The target is UPF0235 protein W02_18180, from an unclassified Nitrospira: MNHDMIVETEDGAVLRVQVQPRGSRTECVGRQGDALKIRTVSPPVDGMANEELIRFLASALTVPRAAVTIQSGSQSRQKRVKIRGVTAQYIAGRLIPKEREP

The starting binder is an antibody Fv: VH: EVKLDETGGGLVQPGRPMKLSCVASGFTFSKSIMNWVRQSPEKGLEWVAQIWLKSLNYETYYSDSVKGRFTISRDDSKSSVYLQMNNLRAEDMGIYYCTSQLDFLDYWGQGTLVTVSA VL: DVVMTQTPLSLPVSLGDQASISCRSSQSLESNNFNNFVHWYLQKPGQSPKLLIYKNSDRASGVPDRFSGSGSGTDFTLKISRVEAEDLGVYFCSQDLQRRLTFGGGTKLEIK

Backbone model:
């Protein structure tokens, strides 16, 4: 299963992330375009936001930290994050609340 | 149809080793985290070991009760996962299931019985 | 390790009854505003466990809508609105918030 912000790969999935740095806490904010908006506390300029993002995603998805890598956009607020060992459906179910049915 | 077929169980004396095998079909084995879970009347269901994908260098995790005694491994070319059990104890007795984990413990085999008896 | 405590251990019912099974964790299973870390399995007699409910409330493929899961924090519940004969067996909850997966002790659903 693929989402517009999550693409399955041979060994996991790639998640499009929009980082909002310098927040009061690290949290998943919601959709922004074709990306998942994640607020981080760390400043963006020394890679601390990337480490914080990786730790947050690994914790939220219950995967080893090594399973989470920034595939592209390490110096950008728009990132592609590779998560190994899980499906797009798994990621969506833990990070993206389901739309309620009427 | 997904199938997971465990073999290698049987009667073993305490302190002796045993190796379990599980052959999988019906899904892309190389994309799945594999686990061993055991079941006994005394402890119910108990997670034993987990092995991750090739891209994570086949990283492994173990429950505290088996750490240092058991080794999980896999061979993606044979769609197989293994559990090497050394220094078996009475508390290791039970039915051992291999499970595939695409998201959760999605598929379970029928199990292989391990009996530890003096 | 997170301890999962199921109650009751045995649940005798008549066919057509509503059944409710409780699972309580030794620590909160809410993480980052998600309560999606509890899963339920049914083991029918002579069979291996099968996934029944995942992510707290989602039914696995082929599971009828008389099964529902709910809960948050430390308290989670599986409900069966009208018990049928094929529902008999042992129900297990599990958590995967932590890598060290743990299971409840099981609840046997049986005929009164």

The site joins a helix carrying Gln89, Tyr90 and Arg94, the loop after it running to Lys98, and a neighbouring patch around Pro64 and Gly85. Target residues have no prefix, while H: and L: mark the binder's heavy and light chains, each numbered sequentially. Every structure and effect on binding here comes from computation, with nothing measured in a laboratory.

## L:Arg99Lys

Does L:Arg99Lys damage binding? It does; predicted binding suffers against the starting design. In CDR-L3, the arginine only grazes Thr62, Val63 and Pro64. Lysine keeps the charge with less reach and fewer hydrogen-bond donors, but the variant cannot be placed reliably, so the cause is uncertain.

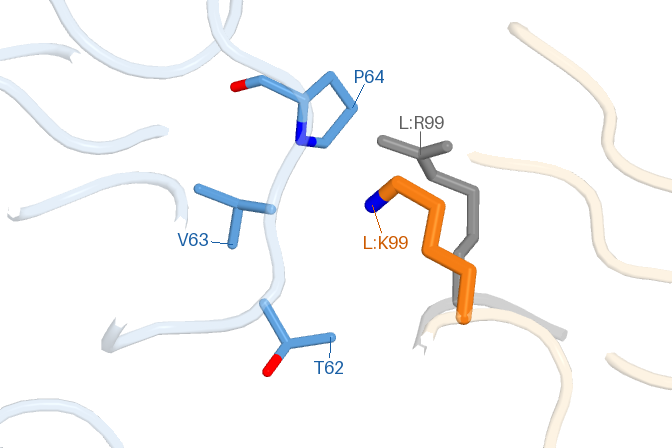
L:Arg99Lys beside Thr62, Val63 and Pro64, with the old side chain gray, the new one orange and target residues blue. Each close-up shows one of several predicted models, with close polar atoms joined by dashes; the discussion ignores those that don't recur across predictions.

## H:Phe104Leu

Is binding gained or reduced with H:Phe104Leu? Reduced, by prediction. This CDR-H3 phenylalanine has no consistent target contact, and the leucine variant has no dependable pose. The ring may support its loop, though the contacts cannot tell us.

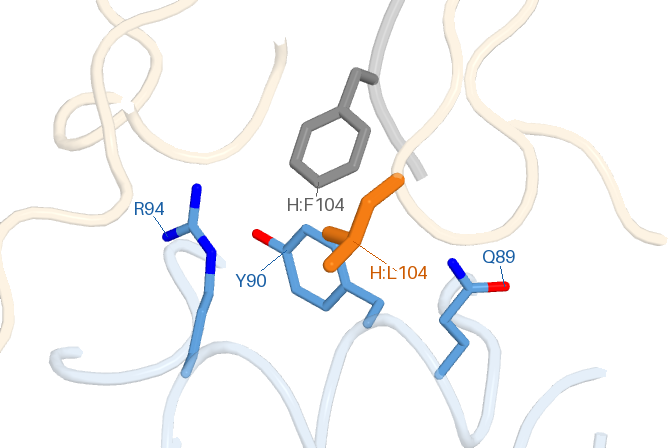
H:Phe104Leu laid onto the earlier pose, near Gln89, Tyr90 and Arg94.

## H:Leu56Phe + H:Asp103Asn

How would you describe the impact of H:Leu56Phe + H:Asp103Asn? Strongly negative, the prediction says. H:Leu56 in CDR-H2 rests against Ala67 and Arg84, while H:Asp103 hydrogen-bonds to Thr87 and touches Tyr90. One swap adds bulk and the other removes charge. The resulting pose is uncertain, and we cannot divide the blame.

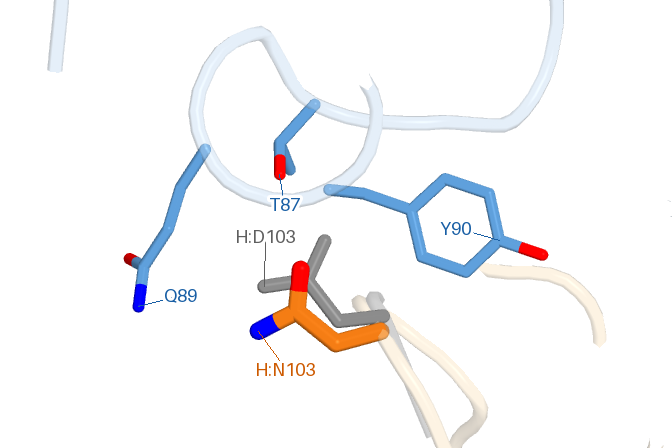
H:Asp103Asn laid onto the earlier pose, near Thr87, Gln89 and Tyr90.

## L:Arg99Tyr

After L:Arg99Tyr, does predicted binding go down? Yes, it goes down. An aromatic ring replaces the arginine skimming Thr62 to Pro64, and again no reliable pose emerges. With lysine also falling short, arginine's particular shape may matter.

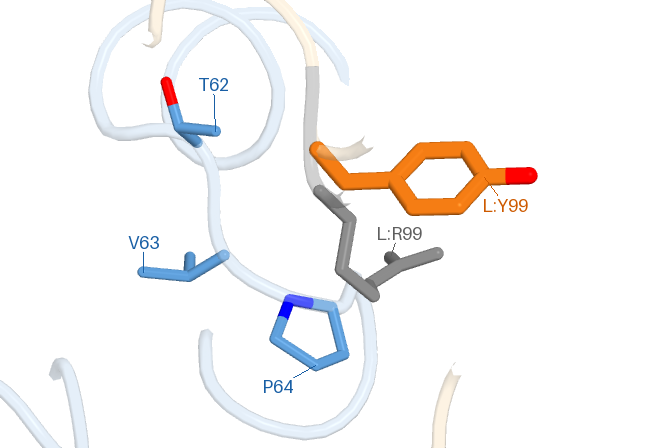
L:Arg99Tyr beside Thr62, Val63 and Pro64.

## L:Phe34Val

Does L:Phe34Val damage binding? It doesn't; predicted binding improves greatly. In CDR-L1, phenylalanine lies against Arg94 and Leu95, whereas valine also reaches Ile96 and Pro97. Elsewhere, H:Trp52 meets Val86, L:Asn32 meets Cys28, and L:Lys55 forms a backbone hydrogen bond with Lys98. A smaller hydrophobic group probably lets the surfaces settle closer. This becomes the best design so far.

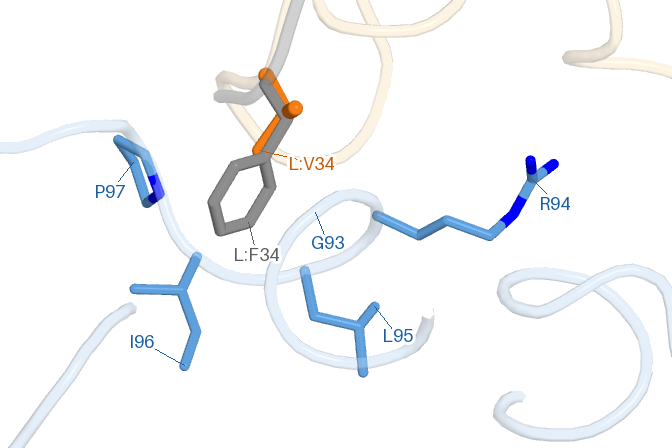
L:Phe34Val beside Gly93 through Pro97, with the old binder laid onto the new pose.

## L:Val34Gly

Is binding gained or reduced with L:Val34Gly? Sharply reduced, as modelled. Glycine gives up valine's contacts from Arg94 to Pro97. L:Asn33 picks up Leu95 and Ile96, but H:Asp103 loses its packing against Thr87 and Tyr90. The position seems to need a compact side chain that still fills the space, so valine stays.

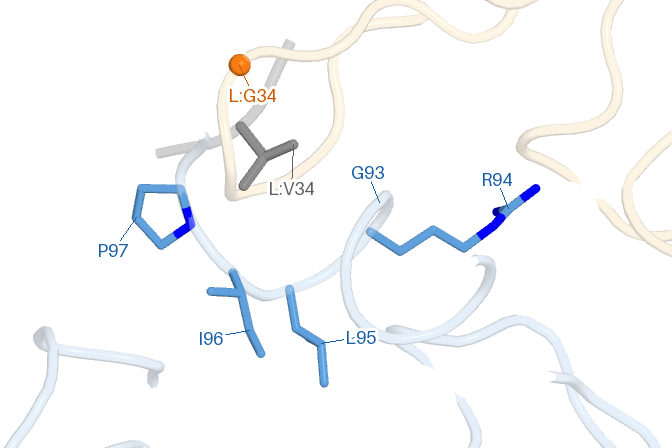
L:Val34Gly beside Gly93 through Pro97.

## L:Phe37Leu + L:Lys55Glu

What impact would you expect from L:Phe37Leu + L:Lys55Glu? A strongly negative one is predicted. Leucine still touches Arg94, and glutamate keeps the backbone bond to Lys98. Despite new hydrogen bonds elsewhere, L:Val34 loses Leu95 and Ile96, and H:Trp52 loses Val86. That lost packing may explain the drop, but neither swap is tested alone.

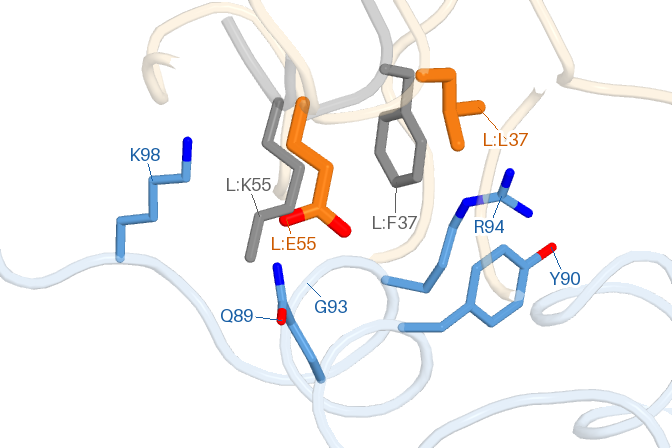
L:Phe37Leu + L:Lys55Glu near Gln89, Tyr90, Gly93, Arg94 and Lys98.

## H:Leu56Val + L:Asn32Gly

After H:Leu56Val + L:Asn32Gly, does predicted binding fall? No, it rises instead. Valine keeps leucine's contacts with Ala66, Ala67 and Arg84 and adds Pro64. In CDR-L1, glycine gives up asparagine's contact with Cys28 and just brushes Pro97. Snugger packing or a freer loop could be responsible, and both swaps enter the best design so far.

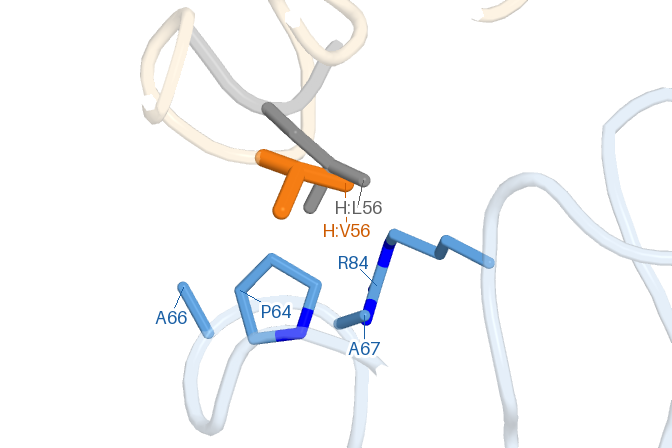
H:Leu56Val among Pro64, Ala66, Ala67 and Arg84.

## L:Asn36Gly

Does L:Asn36Gly harm binding? It does; computed binding weakens. Asparagine hydrogen-bonds to the Gly93 backbone and leans on Lys98, while glycine merely grazes Arg94. Some contacts form elsewhere, but L:Val34 leaves Ile96 and Pro97, suggesting that the amide anchors CDR-L1.

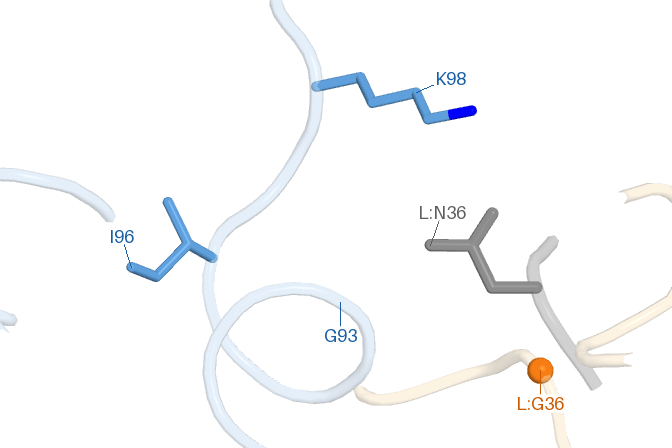
L:Asn36Gly near Gly93, Ile96 and Lys98.

## L:Ser31Ile

Is binding gained or reduced with L:Ser31Ile? Reduced, according to the prediction. Serine has no lasting target contact, and isoleucine reaches Ala60. However, the pose shifts: H:Lys31 gains a salt bridge to Glu8, while H:Trp52 and H:Val56 lose Pro64. The new contacts apparently fail to repay that loss.

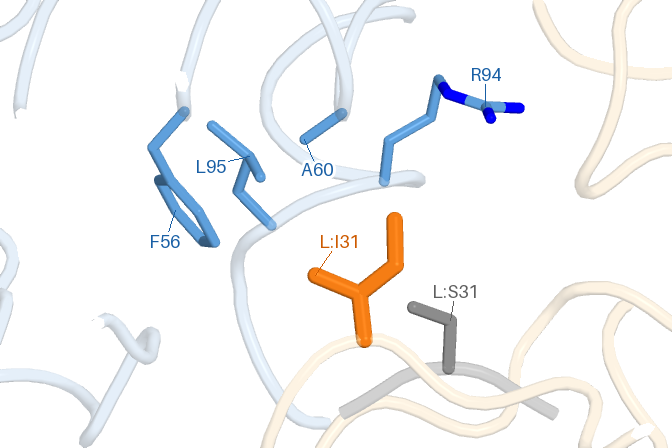
L:Ser31Ile near Phe56, Ala60, Arg94 and Leu95.

## L:Asp96Leu

How would you describe the effect of L:Asp96Leu on predicted binding? Negative. This CDR-L3 aspartate makes both a salt bridge and a backbone hydrogen bond with Arg94. Leucine keeps only the backbone bond, so the missing charge partner is the likely cost.

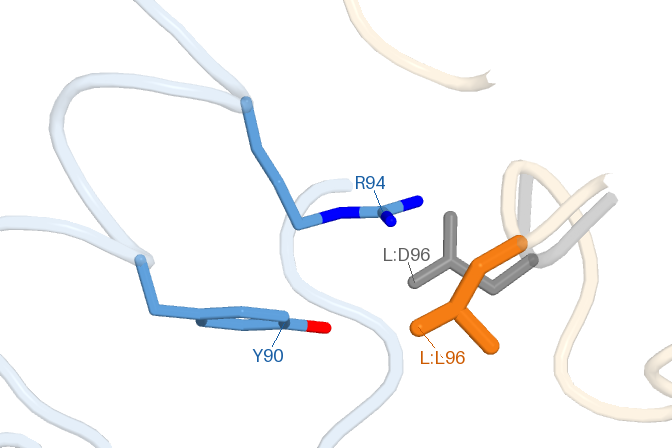
L:Asp96Leu beside Tyr90 and Arg94.

## L:Ser57Asp

After L:Ser57Asp, does predicted binding go down? No, it stays about level. In CDR-L2, a hydrogen bond to Lys98 becomes a salt bridge. L:Asp58 already pairs with that lysine, so another acid may add little. Serine stays.

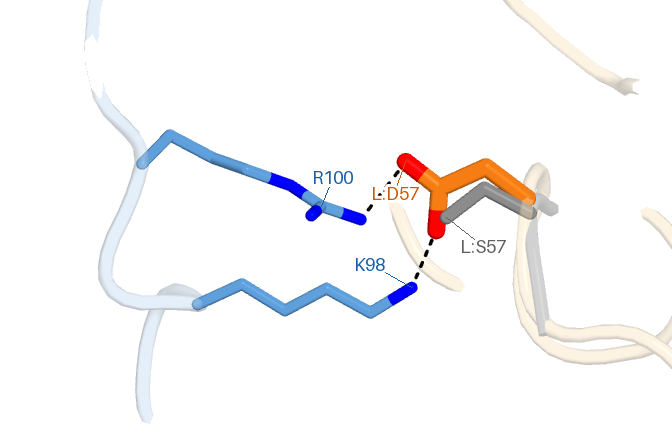
L:Ser57Asp near Lys98 and Arg100.

## H:Asp103Gln

Does H:Asp103Gln damage binding? It does; modelled binding suffers. Aspartate touches and hydrogen-bonds to Thr87, whereas the longer, neutral glutamine does both with Gln89. A short acid seems to suit the start of this helix better.

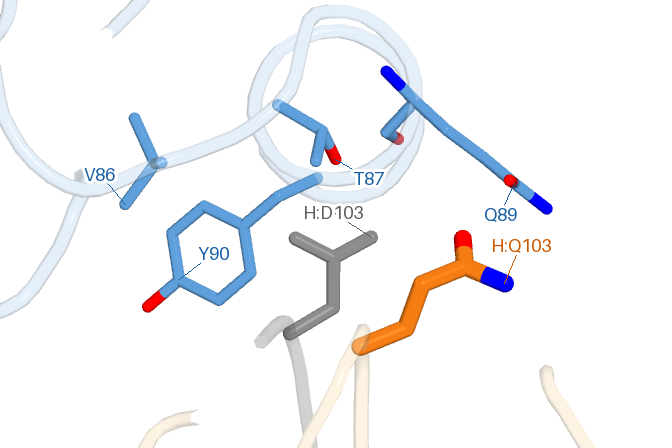
H:Asp103Gln near Val86, Thr87, Gln89 and Tyr90.

## H:Asn57Ser + L:Ser31Ile

Is binding gained or reduced with H:Asn57Ser + L:Ser31Ile? Reduced, as computed. The heavy-chain swap removes a faint touch on Ala66, and isoleucine reaches Phe56 and Ala60 where serine made no steady contact. The pose again shifts, taking H:Trp52 and H:Val56 off Pro64. This echoes L:Ser31Ile alone, so the isoleucine is the likelier cause.

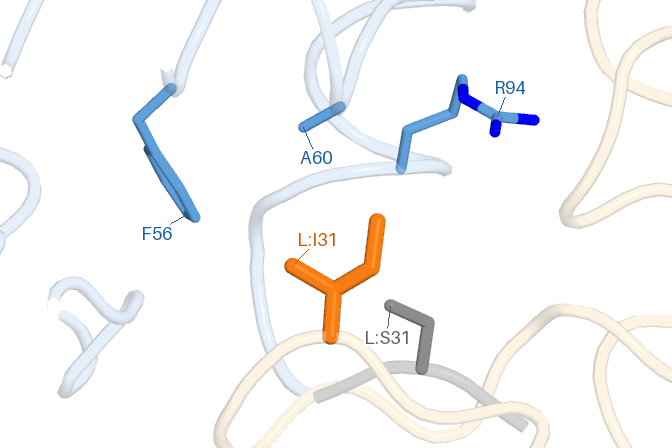
L:Ser31Ile near Phe56, Ala60 and Arg94.

## L:Asn36Lys + L:Asp58Asn

What is the predicted impact of L:Asn36Lys + L:Asp58Asn? Strongly negative. The bond to Gly93 and the salt bridge to Lys98 vanish, and neither new residue holds the target. L:Lys55 and L:Ser57 also release Lys98. Adding positive charge while removing negative charge plausibly drives that lysine away, though the swaps' shares are unknown.

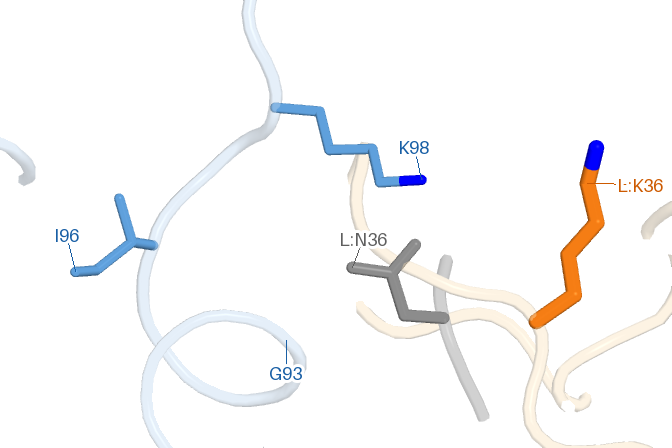
L:Asn36Lys near Gly93, Ile96 and Lys98.

## L:Leu101Gln

After L:Leu101Gln, does predicted binding drop? No, it goes up. Neither residue makes steady target contact from this CDR-L3 position. Yet H:Phe104 now meets Tyr90, and H:Asp103 trades its Thr87 hydrogen bond for one to the Tyr90 backbone while touching Gln89. The effect is presumably indirect, perhaps through a repositioned CDR-H3. The swap is kept.

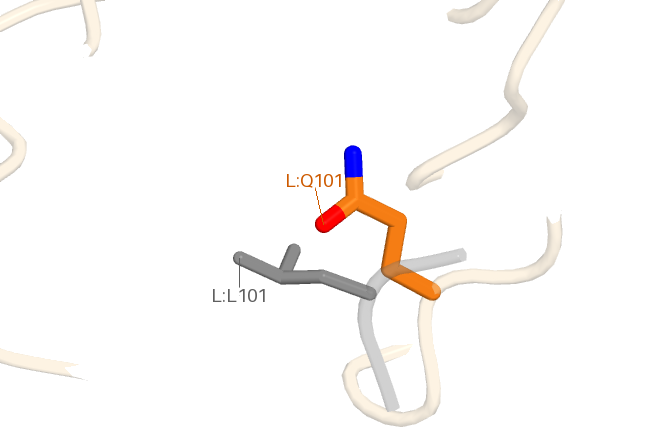
L:Leu101Gln, with no target residue close enough to draw.

## What the target wants

The best design overall carries H:Leu56Val + L:Asn32Gly + L:Phe34Val + L:Leu101Gln. Its modelled interface is confident, and it is predicted to bind far better than the start.

Its sequence is: VH: EVKLDETGGGLVQPGRPMKLSCVASGFTFSKSIMNWVRQSPEKGLEWVAQIWLKSVNYETYYSDSVKGRFTISRDDSKSSVYLQMNNLRAEDMGIYYCTSQLDFLDYWGQGTLVTVSA VL: DVVMTQTPLSLPVSLGDQASISCRSSQSLESGNVNNFVHWYLQKPGQSPKLLIYKNSDRASGVPDRFSGSGSGTDFTLKISRVEAEDLGVYFCSQDLQRRQTFGGGTKLEIK

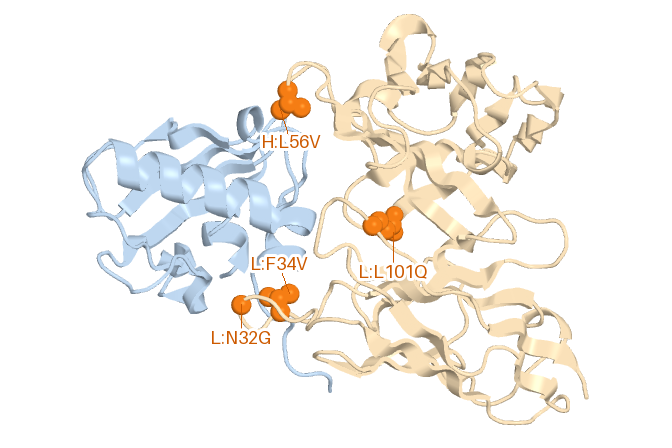
The final complex, target pale blue and binder pale orange, with side chains that differ from the start as orange spheres.

The predictions favor compact hydrophobic packing, above all L:Val34 against Arg94 through Pro97. H:Trp52 and H:Val56 cover the Pro64 patch, while H:Phe104 and L:Phe37 lay aromatic rings against the helix.

Around that packing, they favor acids facing the target's positive charges: L:Asp96 for Arg94 and L:Asp58 for Lys98. L:Asn36, H:Asp103 and L:Arg99 supply hydrogen bonds to the backbone at Gly93, Tyr90 and Thr62–Val63, respectively. Glutamine is preferred to leucine at L:101, away from the target.

They argue against either a ring or a bare glycine at L:34, against stripping the polar anchors, and against isoleucine at L:31, whose extra contact comes with a shift off Pro64. A further acid beside Lys98 brings no clear predicted gain.